A leucine on a helix of tubulin-specific chaperone A, from the fish group Percomorphaceae, is the landmark of this binding site. The starting nanobody surrounds it with mostly aromatic side chains. All structures and outcomes here are computed rather than measured, so read every effect on binding as a prediction.

Target sequence: MREAVHSGLCLSLPLTTIRLLPVVERRLAKEESTYKTEAKEQEEKIERMKAEAGDEYVIKKQMEVLQESKMMIHDSHRRLVTAHSALVQILETEEDLNESEEYKEAKNILDSLKSVM

Starting nanobody: DVQLVESGGGLVQPGGSLRLSCAASGRIIRTLFMGWFRQAPGKEREFVVAIVDGIIIDDAVSLEGRFTISRDNAKNTVYLQINSLRPEDTAVYYCASGGRVLNPDGSGSVFRHYWGQGTLVTVSS

Computed backbone of the complex, before any changes:
Amino acid sequence: MREAVHSGLCLSLPLTTIRLLPVVERRLAKEESTYKTEAKEQEEKIERMKAEAGDEYVIKKQMEVLQESKMMIHDSHRRLVTAHSALVQILETEEDLNESEEYKEAKNILDSLKSVM
Amino acid sequence: DVQLVESGGGLVQPGGSLRLSCAASGRIIRTLFMGWFRQAPGKEREFVVAIVDGIIIDDAVSLEGRFTISRDNAKNTVYLQINSLRPEDTAVYYCASGGRVLNPDGSGSVFRHYWGQGTLVTVSS
């Protein structure tokens, strides 16, 4: 929900965006990973309840929770792809900033996240 | 094209509060970034706070939690609530935005950045 950066930025708008988008991408990637883990744990819980002949109403409610987690996986992924695509375009447009530390950091994060796209 | 219009600046006493508004209009497909910067007399413009894809990013250490951003998507408007105002908060406050906008000829979209005109906040006894 909220991310903090330290010290005020005296940067152009493109450079500000280059500095901030990677924070957003890391957050969304972490959220997606967390929802995947929660969904897996919920699936295992449901399977145990079914194997133990658990209450069908309770199992149904747990399946609804599982489905919500799966929807959040897809939502986080769509948002990650959108932020990733925007960062790619901005880095291509602003190549004259390529010596800045912000640009280099953004490029590294962009490259590290390709595998989860 | 996209236009940002700030309002809500003025003269306030130390310890007071102000709420700034920034309304965006124009051919916006998707606003990714909306935020606030400020420029005090004789200083460079500095980042205050932004909403980036629904995530709030701020300089919480230097602003001590006194600045709160919010957004009304229906009105395409962002707000900045400034509390416990101090003389050093005196500055021109600028709204800024980044997002994808339609090319006028319909040939797709492009990511653009925009500044508003600024609204002056003066904190003085």

Residues are numbered sequentially along each chain, not by an antibody scheme, and mutations are always in the binder. The landmark is target Leu13, cradled by binder residues including Phe37, His113 and Trp115. The binder's CDR2 pairs with the target's N-terminal strand, while CDR1 and CDR3 reach the helix carrying target Thr82 and Gln89. The starting design is the first baseline, and each variant is built on the current baseline and compared with it.

Up, down or flat: how does V110T affect predicted binding? Flat. Valine at this CDR3 position only grazes target Gln89, and the similarly sized threonine does the same. Adding a hydroxyl probably matters little so near the edge of the interface. The baseline stays.

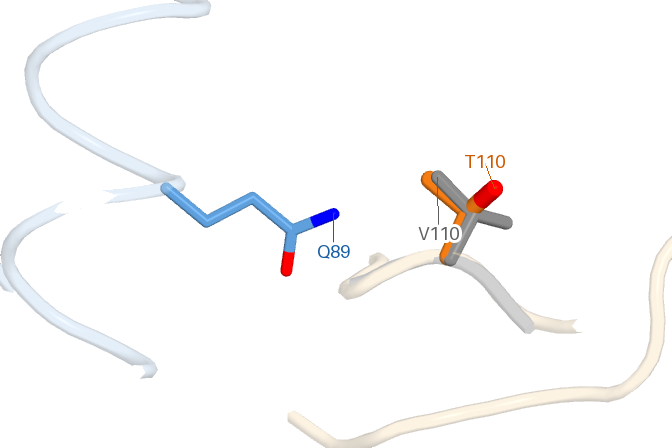
V110T beside target Gln89, with the old side chain gray, the new one orange and the target residue blue. Dashes in these pictures mark polar contacts in a single prediction; some don't hold up in repeat predictions, and the text doesn't count them.

Consider V52M/D59S. Does it raise, lower or preserve predicted binding? It preserves it. In CDR2, Met52 keeps valine's contacts with target Leu20 and Val24 and also reaches Leu21. Ser59 gives up aspartate's packing against target His6 and Ser7 and its hydrogen bond to the Ser7 backbone. A hydrophobic gain may offset a polar loss, or both may be minor. Neither mutation is kept.

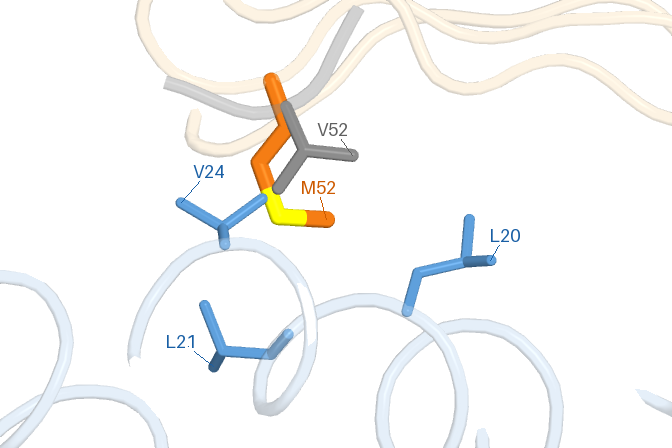
V52M with target Leu20, Leu21 and Val24.

Does I55D/D58N/H113D hurt or help modeled binding? It hurts badly. In the baseline, binder Ile55 rests on target Glu3, Val24 and Arg27, and binder Asp58 forms a salt bridge with target Arg2. Binder His113 lies against target Leu13 and Pro14 and hydrogen-bonds to Thr17. The variant cannot be placed reliably, so its contacts are unknown. Putting charges beside hydrophobic surfaces while removing a salt bridge is plausibly costly, but no single mutation can be blamed. All are discarded.

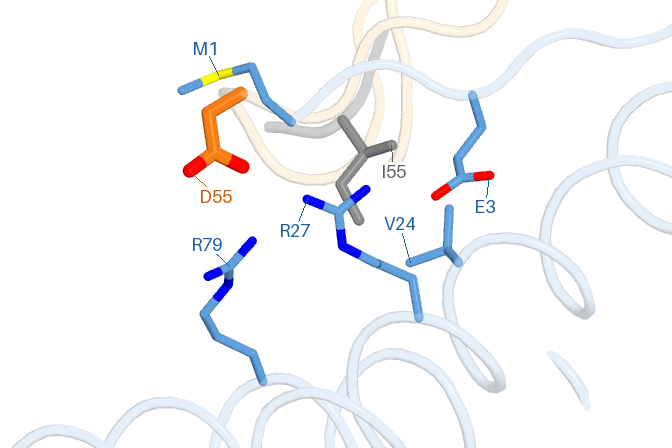
I55D, with the variant laid onto the baseline pose, near target Met1, Glu3, Val24, Arg27 and Arg79.

Could you say whether R30S/V52T/D58Y is favorable for predicted binding? No, it is unfavorable. Ser30 loses arginine's contact with target Thr82, and Thr52 touches target Val24 but no longer Leu20. Tyr58 loses both the salt bridge to target Arg2 and the backbone hydrogen bonds to Glu3 and Val5. Disturbed strand pairing is a likely contributor, although the mutations are not separated. The baseline is unchanged.

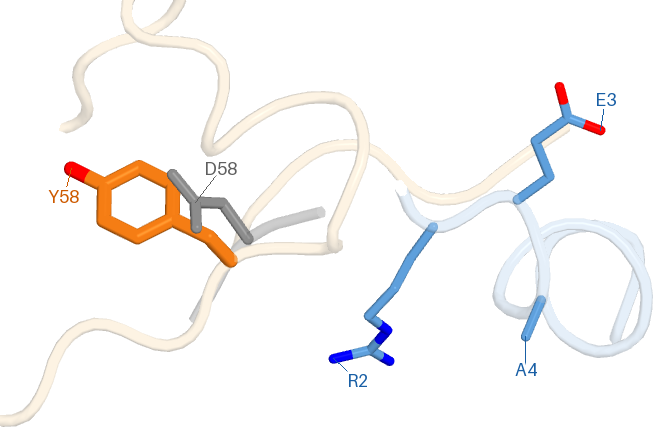
D58Y with target Arg2, Glu3 and Ala4.

Is predicted binding up, down or flat with R30E/G98L? Up. Gly98 in CDR3 has no stable contact, whereas leucine reaches target Ile90. Binder His113 now meets Ile90 too, while binder Phe111 trades it for target Gln89. Glu30 only brushes target Thr82, where arginine packs, and hydrogen bonds from binder Asp53 and Arg100 disappear. The new hydrophobic packing may outweigh these losses, but the credit belongs to the pair. This variant becomes the baseline.

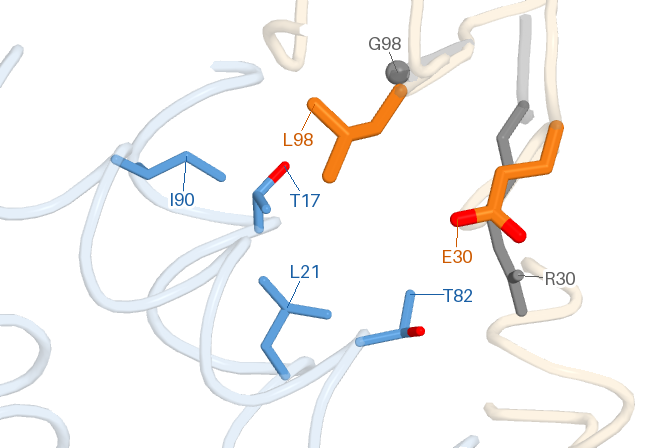
G98L and R30E with target Thr17, Leu21, Thr82 and Ile90.

Consider V110M/Y114L. Does it raise, lower or preserve computed binding? It preserves it. Before and after, these CDR3 positions merely skim target Gln89 and Leu13, respectively, which may explain their tolerance. Elsewhere, gains accompany losses: binder Leu98 picks up target Leu21, for example, while binder Phe47 leaves target Leu20. Neither mutation is carried forward.

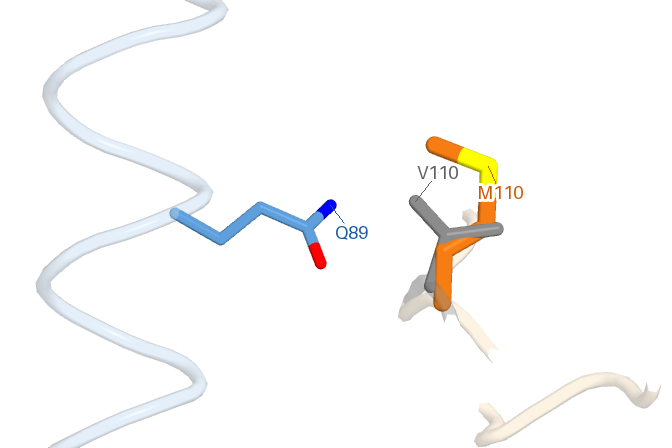
V110M beside target Gln89.

Is F111Q expected to hurt or help binding? Neither. Like phenylalanine, glutamine lies against target Ala86 and Gln89 and makes a backbone hydrogen bond to Gln89. That bond uses the binder's main chain, and glutamine seems long enough to supply similar packing, so an aromatic ring appears dispensable here. The baseline keeps Phe111.

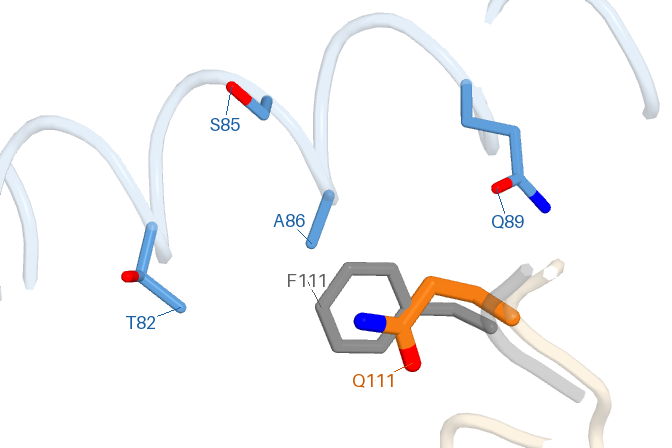
F111Q with target Thr82, Ser85, Ala86 and Gln89.

Would you call I55E favorable for predicted binding? It is neutral. Isoleucine touches target Met1, Glu3, Val24 and Arg27. Glutamate keeps only Arg27 but forms a salt bridge with it, as does nearby binder Asp53. Charge pairing may compensate for the lost packing and for lost hydrogen bonds to target Met1 and Ser7. Ile55 stays in the baseline.

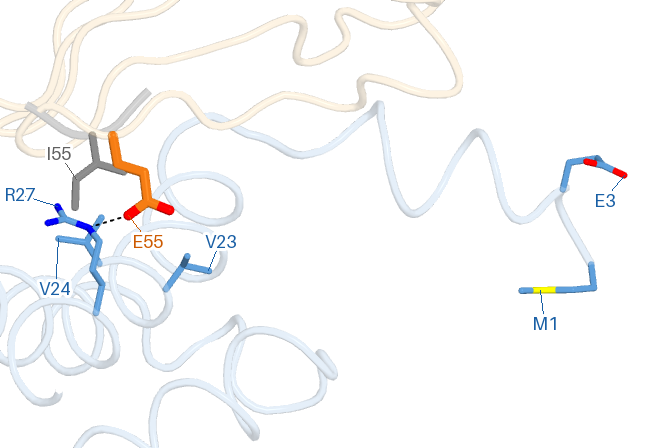
I55E with target Met1, Glu3, Val23, Val24 and Arg27.

Up, down or flat: where does L32V/F33Y/F111Y take modeled binding? Up. In CDR1, position 32 switches from target Leu21 to Ala86. Tyr33 keeps target Leu20 and exchanges Leu13 and Thr16 for packing and a hydrogen bond with Thr17. In CDR3, Tyr111 retains phenylalanine's contacts and adds target Ser85. Binder Glu30 also gains a hydrogen bond to target Thr82, and the backbone of binder Asp53 regains one to target Arg79. Tyrosine plausibly suits surfaces that mix hydrophobic and small polar residues, though no mutation is isolated. All three join the baseline.

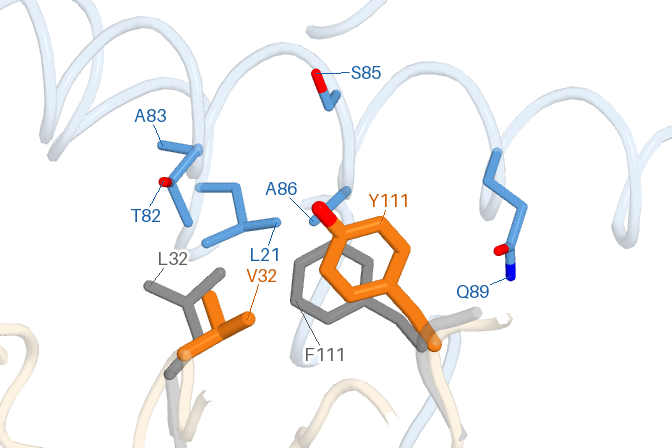
F111Y and L32V with target Leu21, Thr82, Ala83, Ser85, Ala86 and Gln89.

Consider L98P/Y111A/Y114F. Does it raise, lower or preserve predicted binding? It lowers it sharply. Ala111 loses tyrosine's hold on target Ser85, Ala86 and Gln89, and binder Glu30 and Val32 let go of the same helix. Pro98 meets target Leu13 in place of leucine's light contacts with Thr17, Leu21, Ala86 and Ile90, while binder position 114 remains marginal. Losing the large side chain may release the helix, and proline may also distort CDR3. The baseline stands.

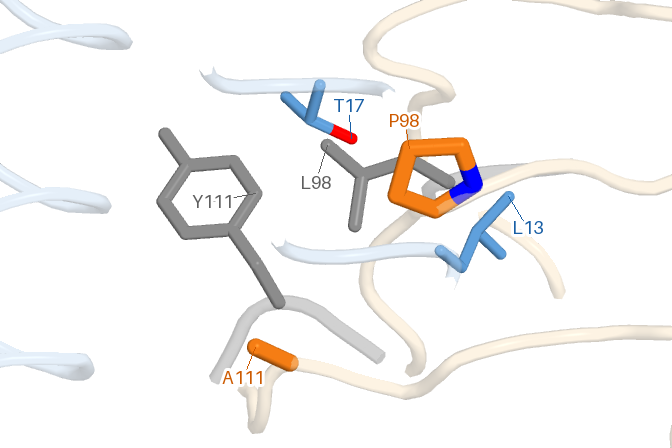
Y111A and L98P, with the old binder laid onto the new pose, near target Leu13 and Thr17.

Is computed binding up, down or flat with G54A/Y111K? Far down. Ala54 loses glycine's faint contact with target Met1. Lys111 leaves target Ser85, Ala86 and Gln89 for Thr93, and the binder moves, its Tyr33 now hydrogen-bonding to target Glu94. The CDR1 contacts with target Thr82 and Ala86 vanish. Lysine may be poorly suited to tyrosine's uncharged patch, though replacing a flexible glycine could also strain CDR2. Both mutations are dropped.

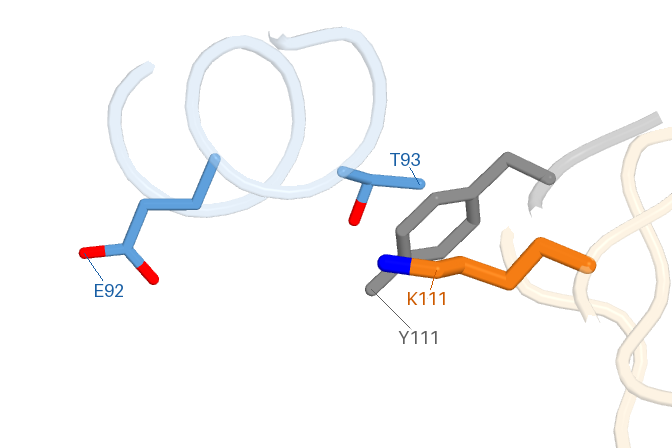
Y111K, with the old binder laid onto the new pose, near target Glu92 and Thr93.

Does G54Q/I56R/S97F hurt or help predicted binding? Neither. Position 54 swaps a glancing contact with target Met1 for one with Arg79. Ile56 only skims the target's N-terminus in this baseline, and Arg56 finds no lasting partner. Phe97, like serine, hardly reaches target Leu13. These peripheral positions seem to accept bulk, even though binder Asp53 loses its backbone hydrogen bond to target Arg79. The baseline is retained.

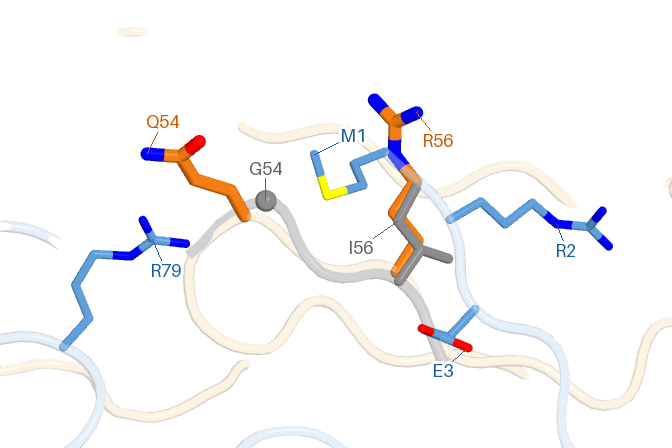
I56R and G54Q with target Met1, Arg2, Glu3 and Arg79.

Could you say whether Y33F/I55G is favorable for modeled binding? No, it is unfavorable. Phe33 keeps target Thr17 and Leu20 and adds Leu13, but lacks the hydrogen bond to Thr17. Gly55 surrenders isoleucine's packing against target Arg27 and Leu28. Binder Val32 also leaves target Ala86, and binder Asp53 loses its polar links to target Arg79. Either the missing hydroxyl or the missing side chain could be responsible. Neither mutation is kept.

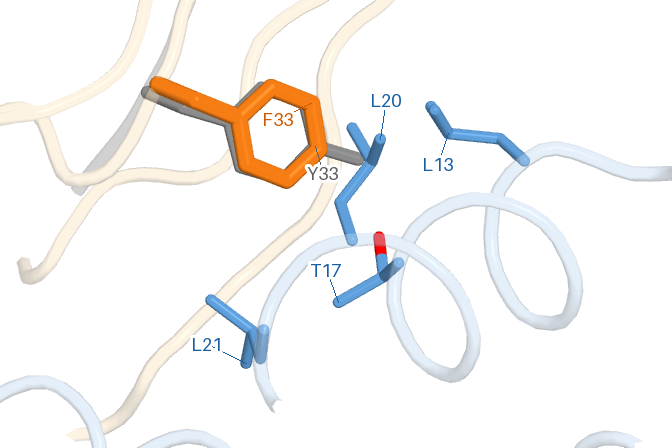
Y33F with target Leu13, Thr17, Leu20 and Leu21.

Up, down or flat: how does I57D/Y111L affect predicted binding? Down. Ile57 sits among target Val5, Leu20 and Val23. Aspartate keeps only Leu20 and forms a salt bridge with target Arg19. Leu111 touches target Ala86, Gln89 and Ile90 but loses Ser85 and the backbone hydrogen bond to Gln89. The binder shifts, and CDR1 loses target Thr82 and Ala86. The new salt bridge apparently cannot repay these losses, and the baseline holds.

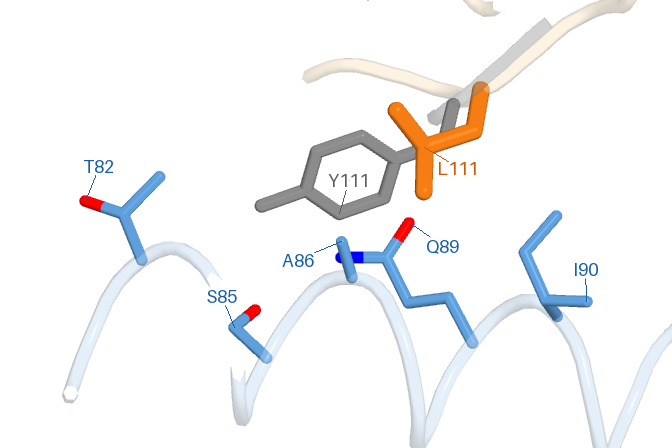
Y111L with target Thr82, Ser85, Ala86, Gln89 and Ile90.

Consider D53A. Does it raise, lower or preserve predicted binding? It raises it. Alanine at this CDR2 position keeps the backbone hydrogen bond to target Arg79 but gives up aspartate's packing and salt bridge with it. Binder Ile57 exchanges target Val23 for Val24, and binder Tyr33 leaves target Leu20. These contacts do not readily explain the gain. Perhaps stripping water from the carboxylate costs more than the salt bridge returns. The mutation enters the baseline.

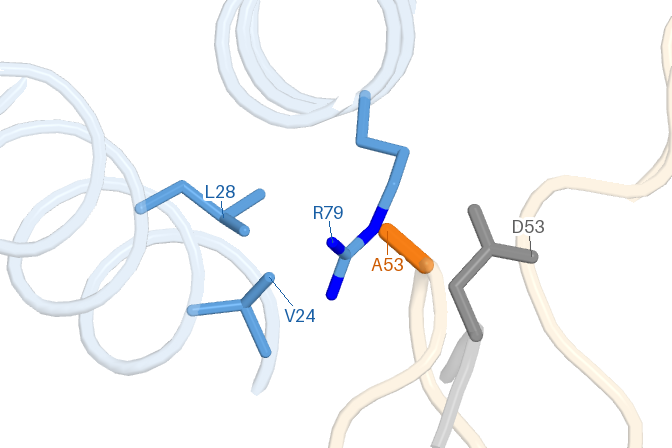
D53A with target Val24, Leu28 and Arg79.

The best design overall carries R30E/L32V/F33Y/D53A/G98L/F111Y. It is predicted to bind far better than the starting nanobody, and its interface is modeled with confidence.

Final nanobody: DVQLVESGGGLVQPGGSLRLSCAASGRIIETVYMGWFRQAPGKEREFVVAIVAGIIIDDAVSLEGRFTISRDNAKNTVYLQINSLRPEDTAVYYCASLGRVLNPDGSGSVYRHYWGQGTLVTVSS

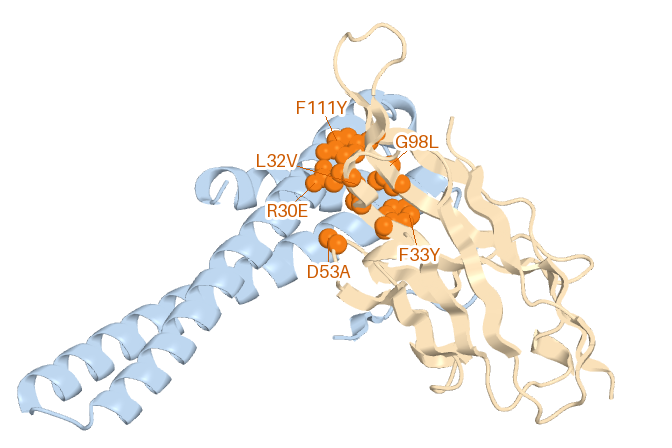
The whole final complex, with the target pale blue, the binder pale orange and the side chains that differ from the start as orange spheres.

The predictions favor a binder that surrounds target Leu13 with Phe37, Ala96, His113 and Trp115, although none of these is tested alone. They also favor a CDR2 that pairs with the target's N-terminal strand through the backbones of positions 56 and 58, with an acidic side chain at 58 facing target Arg2. Hydrophobic binder residues at 47, 52 and 57 cover target Val5, Leu20 and Val24. Binder position 55 appears to need enough length to reach target Arg27, as isoleucine and glutamate do, while position 53 fares better with alanine than with aspartate.

Along the helices, the favored combination places binder Tyr33 at target Thr17, binder Glu30 at target Thr82 and binder Val32 at target Ala86, with leucine at binder position 98. Binder position 111 seems to need a sizable uncharged side chain that covers target Ala86 while preserving the backbone hydrogen bond to Gln89. Tyrosine, phenylalanine and glutamine all manage this.

The changes to avoid in the binder, each seen only alongside other mutations, include aspartate at 55, 57 or 113, glycine at 55, loss of Asp58, proline at 98, and alanine, lysine or leucine at 111. Above all, the predictions favor keeping the packing and backbone pairing intact, and a salt bridge is no guarantee of better modeled binding.